The target is a HIRAN domain-containing protein from Gemmatimonadota, and the sequence used here may be just one domain of it. The site is a surface where a strand and the loop following it lie alongside a helix end and its adjoining loop. The binder was a helical miniprotein of 63 residues.

Target sequence: MIPPLPQDHPATFRTSVHGTIFADRAARIDQLGEGDALVLIPDPPMEDDPMVWVHLGTGDPLGHLPPEINQWMATWLLRGGSATATVAKLHGHDVPSYKRLIIEITCAQPDT

Starting binder: MPEPELTPNQNEALVALAEDPERLRRFIERLARVDPELAAHFGPPEQIEELARRRLAARRAAQ

The two are predicted to dock like this:
């Protein structure tokens, strides 16, 4: 059974990917195109600040979601929530690293 | 007892844990204490460990 999203949170939204400044991650991001599928991997709940990590389909990490999304989404995914992610926008080096990769997340909702 | 159905996101989380056996063991040992409702979802500890290892082995065989 799919757990409910936070009250009034949209099921589809865009967000930046953080932690992208490291050279290996930046190089992977440079190879992306708009619409490319990405994988969301939640940390286990035994972490103080569990994150949701964003990976290539091949398994290599690109970064993690911002704190305000990690706060609820890591647990939500582990309890049966399901979400997909795709590349929505890519910005160049004229933009700070934490704003360069914008993804669109689509969360599965309970059937009614 | 039937095996738990896993979402793709749950499956990826277990595979990532299985790649670090000490982290997987800590997860299994602590899950019932830290989050008993989530532990009930995943089932018995030995079943979780076997499932995680099978999913990792399947991932590696496909590569």
């Amino acid at each position: 059974m799919i757990p409910p999203l936070p009250q009034d949170h949209p099921a589809t939204f865009r967000t930046s990917v953080h932690g992208t400044i490291f050279a290996d991650r930046a190089a992977r991001i440079d190879q992306l195109g708009e619409g490319d599928a990405l994988v969301l991997i939640p940390d286990p709940p035994m972490e103080d600040d569990p994150m949701v990590w964003v990976h290539l389909g091949t398994g290599d990490p690109l970064g993690h979601l911002p704190p305000e999304i990690n706060q609820w989404m890591a647990t939500w995914l582990l309890r049966g929530g399901s979400a997909t992610a795709t590349v929505a926008k890519l910005h160049g080096h004229d933009v700070p690293s934490y704003k360069r990769l914008i993804i669109e997340i689509t969360c599965a909702q309970p059937d009614t | 007892m039937p095996e738990p159905e896993l979402t793709p996101n749950q499956n990826e989380a277990l595979v990532a844990l299985a790649e670090d056996p000490e982290r997987l063991r800590r997860f299994i040992e602590r899950l019932a204490r830290v989050d008993p409702e989530l532990a009930a979802h995943f089932g018995p500890p030995e079943q979780i460990e076997e499932l995680a290892r099978r999913r990792l082995a399947a991932r590696r065989a496909a590569q």

All structures and outcomes below came from computer prediction, and none was measured.

On the target, the site comprised strand residues Val39 to Pro42, the loop from Asp43 to Glu47, helical Leu77 to Arg79, and Gly80 to Ala83. The starting binder met it mainly with its first two helices, while its Asp35 and Leu38 reached the target's Arg79. All edits refer to binder positions.

## Trial 1: N9A/A13W

In the binder's first helix, Asn9 hydrogen-bonded to the backbone of target Leu40 and Ala83 and touched Leu77, while Ala13 rested on target Pro42. Replacing both was expected to hurt, and the variant could not be placed with confidence. Alanine cannot make those side-chain hydrogen bonds, and tryptophan may have been too bulky, but the two effects could not be separated.

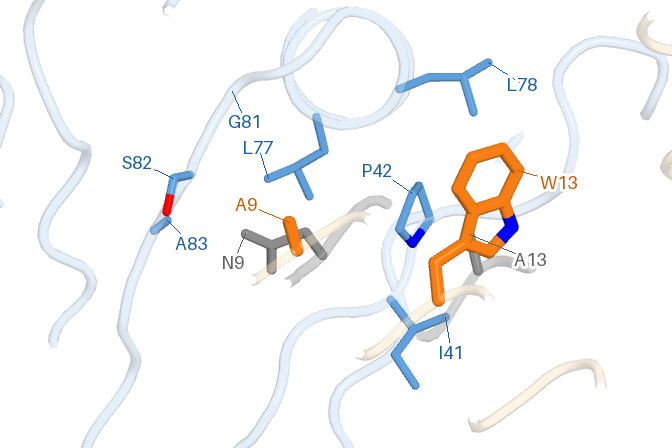
N9A/A13W near target Ile41, Pro42, Leu77 and Ala83, with old side chains in gray, new ones in orange and target residues in blue. The close-ups each come from a single predicted structure, whose polar contacts are dashed; the discussion ignores those that don't recur across predictions.

## Trial 2: T7S/L38F

The binder's Thr7, just before the first helix, lay against target Gly80 and Ser82, and Leu38 in the third helix leaned on target Arg79. The pair gave a large predicted loss, with no reliable binding mode. Serine removes only a methyl group, whereas phenylalanine adds a rigid ring that may have fitted poorly. Neither was tested alone.

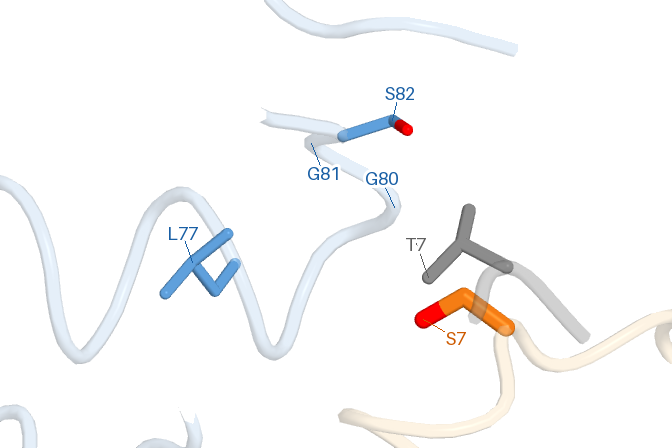
T7S beside target Leu77, Gly80, Gly81 and Ser82.

## Trial 3: F42Y

Phe42, in the binder's third helix, had no consistent contact with the target. With tyrosine there, the modelled interaction got weaker and the pose became uncertain. The contacts do not explain this, though an added hydroxyl could have disturbed the binder's own packing.

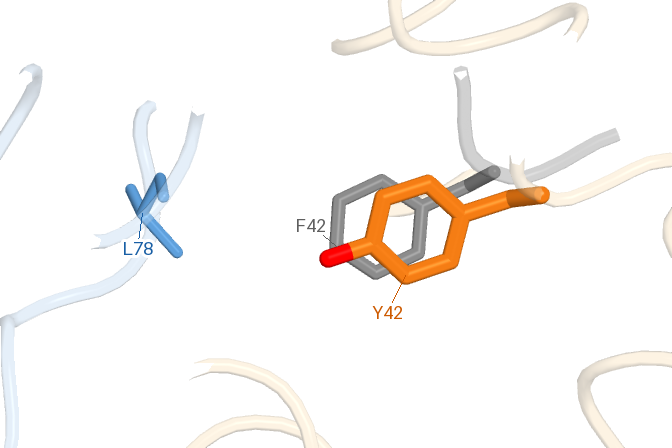
F42Y with target Leu78.

## Trial 4: A16L/L38Q

Ala16 in the binder's first helix made no lasting target contact, and Leu38 sat against target Arg79. The predicted effect of changing both was negative, leaving no trustworthy placement. Glutamine may have been too polar to replace leucine's packing, or the larger residue at 16 may have crowded the interface.

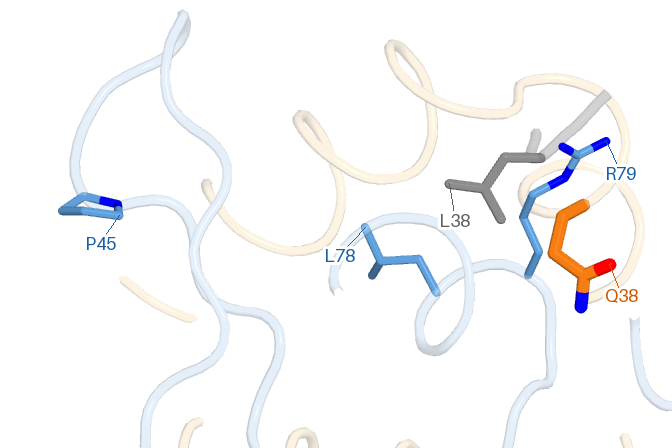
L38Q near target Pro45, Leu78 and Arg79.

## Trial 5: A13K/L31E

These edits replaced the binder's Ala13, which touched target Pro42, and Leu31, a second-helix residue with no regular target partner. The modelled interface deteriorated sharply, and no convincing pose emerged. Both edits put a charge where a nonpolar side chain had been, so the cost of shielding either charge from water is a plausible cause.

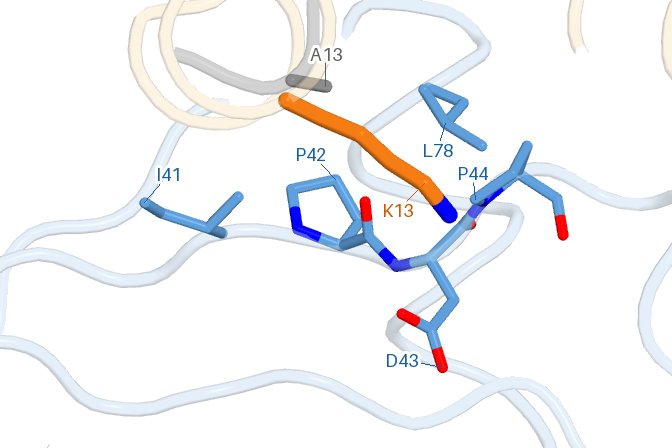
A13K, laid onto the earlier design's pose, with target Ile41, Pro42, Pro44 and Leu78.

## Trial 6: I28V/R30N

Neither Ile28 nor Arg30, both in the binder's second helix, was in steady contact with the target. Shortening them brought a predicted gain, and this variant became the running best. Val28 and Asn30 made no steady contacts either, so the benefit has no direct explanation at the interface. A subtle change in how the helix sat is possible, with neither edit individually credited.

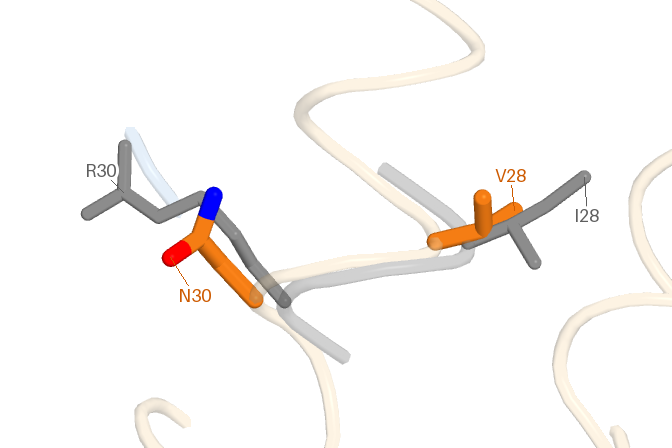
R30N and I28V, with no target residue close enough to draw.

## Trial 7: P44G

The binder's own Pro44 lay in a loop and did not consistently touch the target. Glycine there was expected to hurt, and the binding mode was no longer well defined. Proline restricts the backbone while glycine frees it, so the loop may have become less able to hold the helices in position.

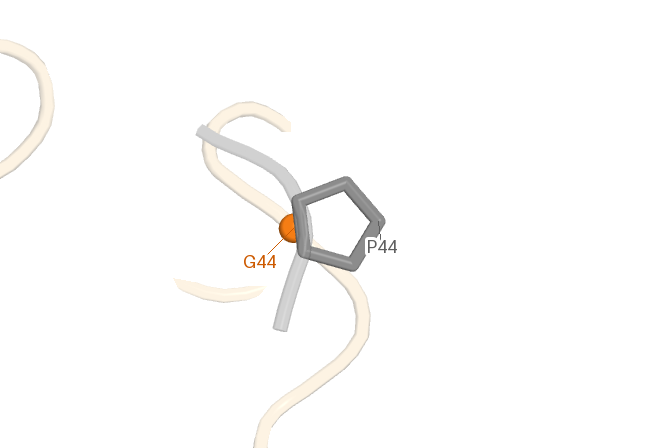
P44G in the binder, with no target residue near enough to show.

## Trial 8: E12Q/L31F

The binder's Glu12 lay across target Val39 and Ile41, and in the running best Leu31 just grazed target Pro45. This pair produced a predicted loss. Gln12 kept the same partners and Phe31 packed against Pro45, so the contacts do not account for the result. Losing the charge or accommodating the ring might have carried a cost, and closer contact alone did not make a better design.

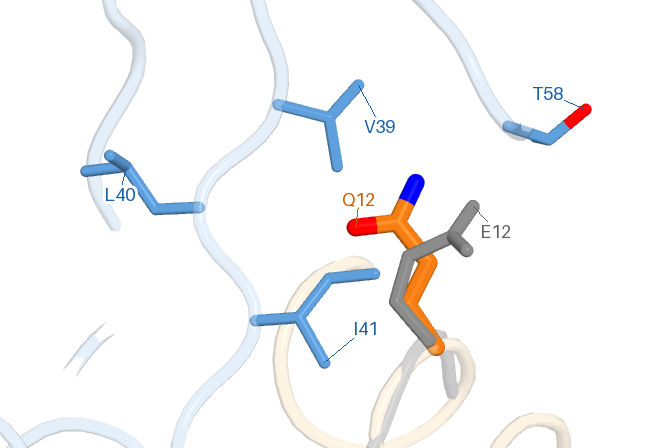
E12Q with target Val39, Leu40, Ile41 and Thr58.

## Trial 9: L38R

By this point the binder's Leu38 was nestled against target Pro45, Leu78 and Arg79. Arginine in its place made the modelled interaction much weaker, with no dependable pose. It probably lost nonpolar packing while bringing a positive charge close to Arg79. Together with the phenylalanine and glutamine variants, which each carried another edit, this suggested a preference for a moderately sized aliphatic side chain.

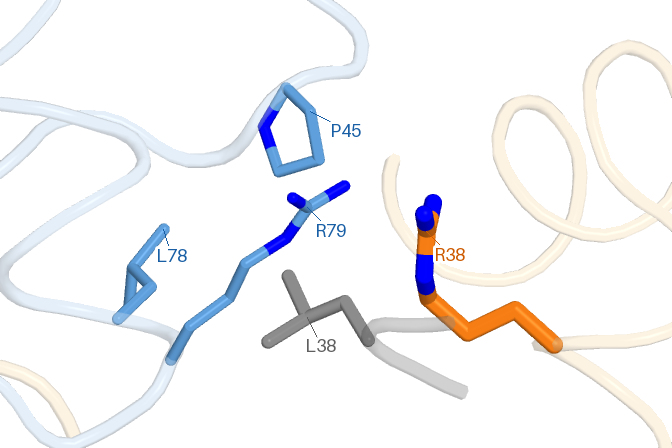
L38R, overlaid on the earlier design's pose, near target Pro45, Leu78 and Arg79.

## Trial 10: N9Q

The binder's Asn9 still bridged the backbone of target Leu40 and Ala83 and touched Leu77. Lengthening it to glutamine had a negative predicted effect, and the binder's position became doubtful. Glutamine has the same amide but an extra methylene, so reach likely mattered as well as chemistry. Backbone partners have little freedom to move to meet a displaced amide.

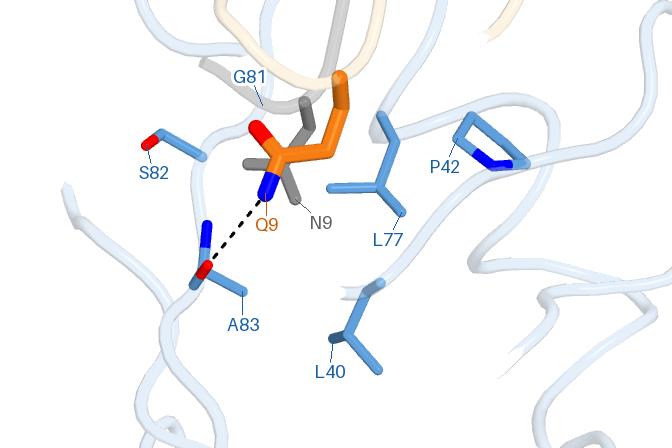
N9Q among target Leu40, Pro42, Leu77, Ser82 and Ala83.

## Trial 11: L17F/R26P

Leu17 in the binder's first helix rested on target Pro44, while Arg26 in the second only brushed target Met46. The modelled interaction stayed about the same, and the edits were not kept.

Phe17 reached target Asp43, Pro44 and Leu78, and Pro26 met target Pro44. The binder's Ala16 and Val34 also picked up Ile41 and Met46, respectively. However, Asn9 lost its hydrogen bond to Leu40, Gln10 its packing on Leu78, and Glu12 its contact with Ile41. The new packing seems to have been offset by a looser fit earlier in the first helix.

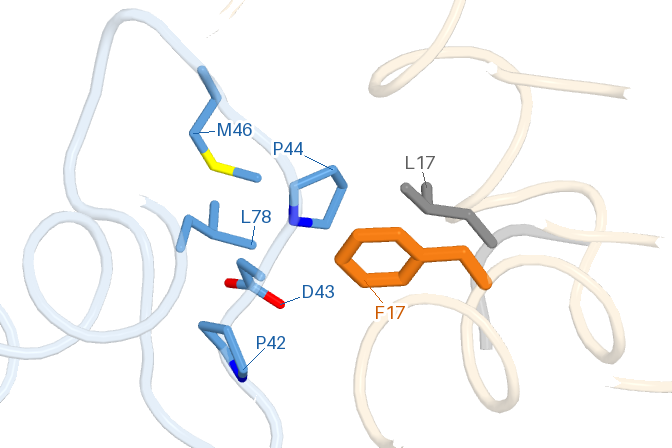
L17F with target Pro42, Asp43, Pro44, Met46 and Leu78.

## Trial 12: A13L

The binder's Ala13 offered only a methyl group to target Pro42. With leucine, the modelled interface improved, making this the new running best. Leu13 packed on target Ile41, and the binder's Leu31 and Val34 gained contact with Met46, although Leu17 left target Pro44.

Leucine probably covered the hydrophobic strand better while slightly reseating the binder. It is less bulky than tryptophan and lacks lysine's charge, which may explain the contrast with those earlier variants, though both included a second edit.

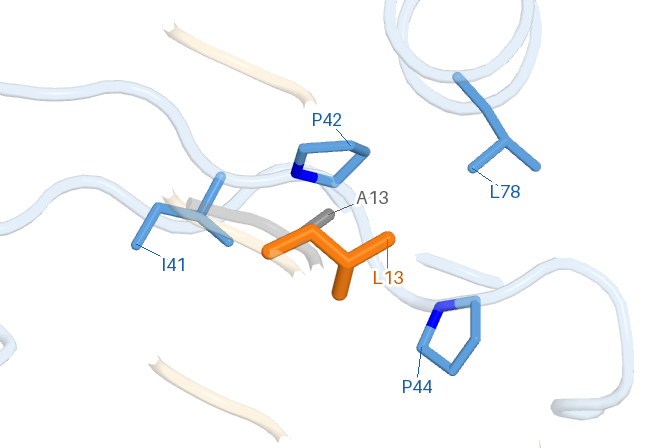
A13L near target Ile41, Pro42, Pro44 and Leu78.

## Trial 13: Q10W/L31F

The binder's Gln10 hydrogen-bonded to the backbone of target Leu78, and Leu31 now packed against Pro45 and Met46. Making both aromatic was expected to hurt badly, and no pose was credible. Tryptophan probably could not reproduce glutamine's bond at the end of the target helix. L31F had now appeared in two unfavorable pairs, so it may have contributed too.

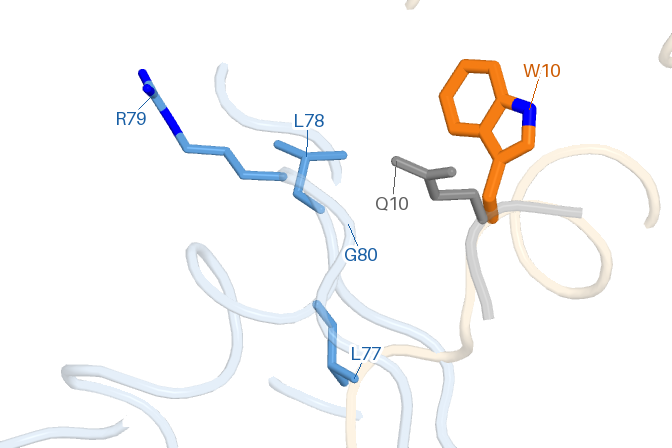
Q10W, placed on the earlier design's pose, beside target Leu77, Leu78, Arg79 and Gly80.

## Trial 14: R23K

Arg23 in the binder's second helix formed salt bridges with target Asp43 and Glu47. Swapping it for lysine left the predicted outcome essentially unchanged, so the running best kept arginine. Lys23 had no persistent target contact. The bridges apparently added little, as is common for charge pairs exposed to water, although lysine may have retained some longer-range attraction.

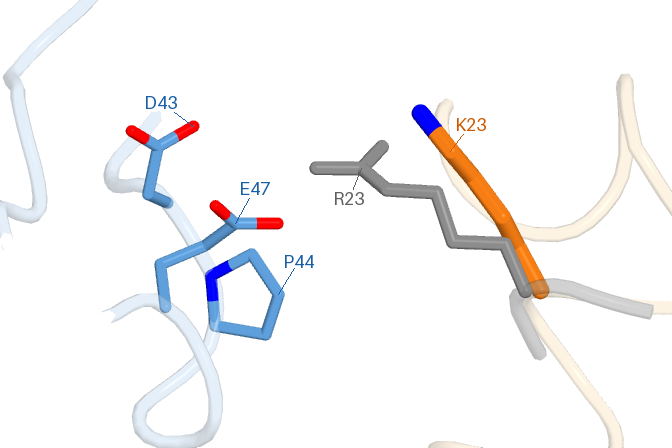
R23K with target Asp43, Pro44 and Glu47.

## Trial 15: Q10E/F27Y

The binder's Gln10 bonded to the backbone of target Leu78, and Phe27 in the second helix covered target Pro44, Pro45 and Met46. These two modest substitutions gave a large predicted loss and an unresolved binding mode. Unlike glutamine, charged glutamate cannot donate a hydrogen bond to a backbone carbonyl. Tyrosine also introduces a hydroxyl against a nonpolar patch, so either edit could have been responsible.

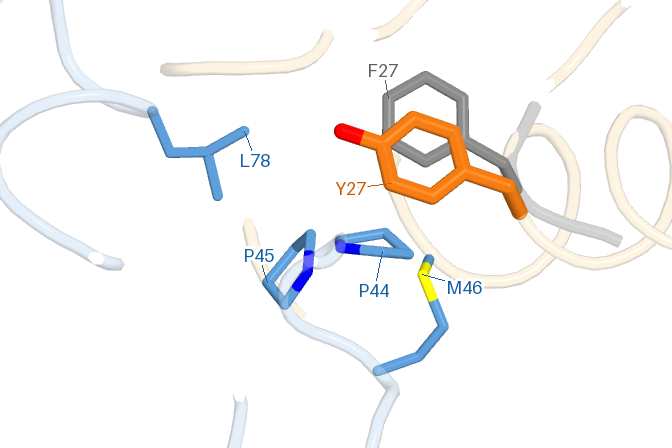
F27Y, superimposed on the earlier design's pose, with target Pro44, Pro45, Met46 and Leu78.

## Trial 16: N9E/Q10D

Between them, the binder's Asn9 and Gln10 hydrogen-bonded to the backbone of target Leu40, Ala83 and Leu78. Turning both into acids had a strongly negative predicted effect, and the binder lacked a reliable placement. The likely problem was the loss of both amide donors, compounded by adjacent negative charges and altered side-chain lengths.

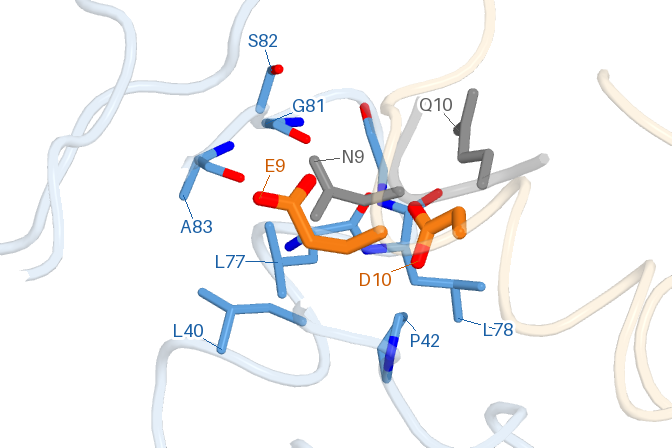
N9E/Q10D, laid onto the earlier design's pose, near target Leu40, Leu77, Leu78 and Ala83.

## Trial 17: T7V/E12V

The binder's Thr7 touched target Gly80 and Ser82, while Glu12 contacted Val39 and Ile41. With valine at both, the modelled interface deteriorated greatly and the pose was uncertain. A hydroxyl just before a helix often caps it, and valine cannot do that. Valine also has less reach than glutamate and suits helices less well, so either change might have unsettled the first helix.

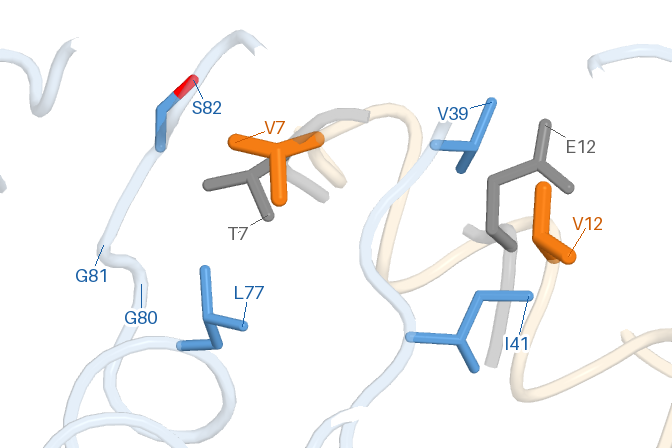
T7V/E12V with target Val39, Ile41, Gly80 and Ser82.

## Trial 18: R26N/R59L

The binder's Arg26 made only glancing contact with target Met46, and Arg59 in the fourth helix had no steady partner on the target. The modelled interaction became far weaker when both were replaced.

Neither new residue held a target contact. Elsewhere, the binder's Leu31 came away from Pro45 and Met46, and Arg23 lost its bridge to Asp43. The second helix may have shifted off the target loop, and since R23K had been tolerated, the lost packing seems the likelier cost. Which edit caused it was unclear.

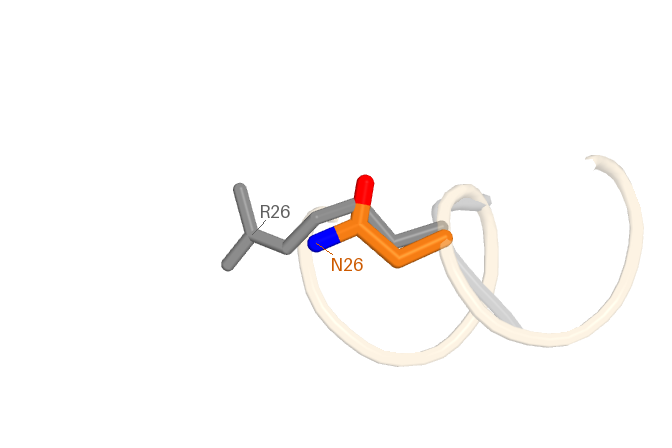
R26N, with no target residue within drawing range.

## Trial 19: T7S/R26H

The binder's Thr7 again started against target Gly80 and Ser82, with Arg26 at the fringe of Met46. This combination was expected to help, and it became the running best. Ser7 kept only the Gly80 contact and His26 packed on Met46, while Arg23 lost its bridge to Glu47.

Histidine's ring may have given methionine a better packing surface, and serine preserved a hydroxyl for capping, but neither edit was isolated. Serine's presence here also makes L38F the stronger suspect in trial 2, although the surrounding sequence differed.

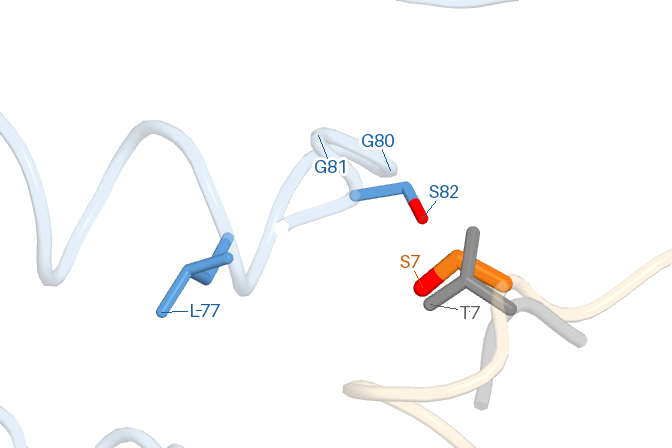
T7S next to target Leu77, Gly80, Gly81 and Ser82.

## The overall best and what the target favors

The best design came from trial 19 and carried T7S/A13L/R26H/I28V/R30N. Its predicted gain over the start was large, and its interface was modelled with confidence.

Final binder: MPEPELSPNQNELLVALAEDPERLRHFVENLARVDPELAAHFGPPEQIEELARRRLAARRAAQ

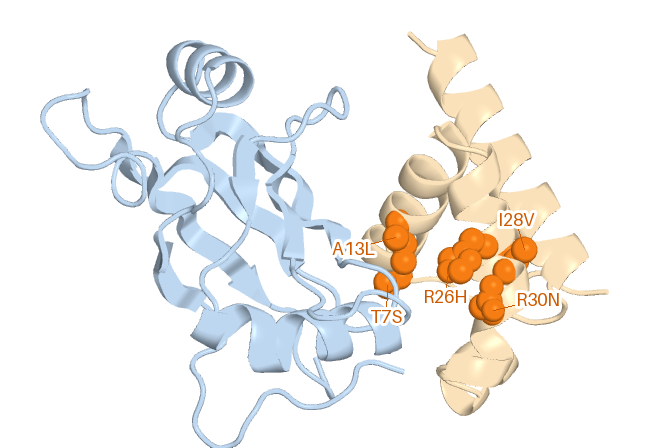
The whole final complex, with the target in pale blue, the binder in pale orange and side chains that differ from the start as orange spheres.

The predictions favored amides of the right length in the first helix: Asn9 for the backbone of target Leu40 and Ala83, and Gln10 for that of Leu78. Beside them, they favored Leu13 against target Ile41, the one gain traced to a single edit. Glu12 and Ala16 added packing on that strand, and a small hydroxyl-bearing residue suited position 7 near Gly80.

The target's Pro44 to Met46 loop appeared to want close, largely nonpolar cover, supplied by the binder's Phe27, Leu31 and Val34, with His26 and Asn30 also touching Met46. Binder Leu38 packed on target Leu78, while Asp35 and Glu37 formed salt bridges with Arg79, whose value was never tested. Arg23's bridges looked dispensable.

The predictions argued most directly against lengthening Asn9, putting arginine at 38, and changing the binder's Phe42 to tyrosine or its Pro44 to glycine. Paired edits also cautioned against acids at 9 and 10, charges at 13 and 31, and aromatic rings at 10, 13, 31 and 38.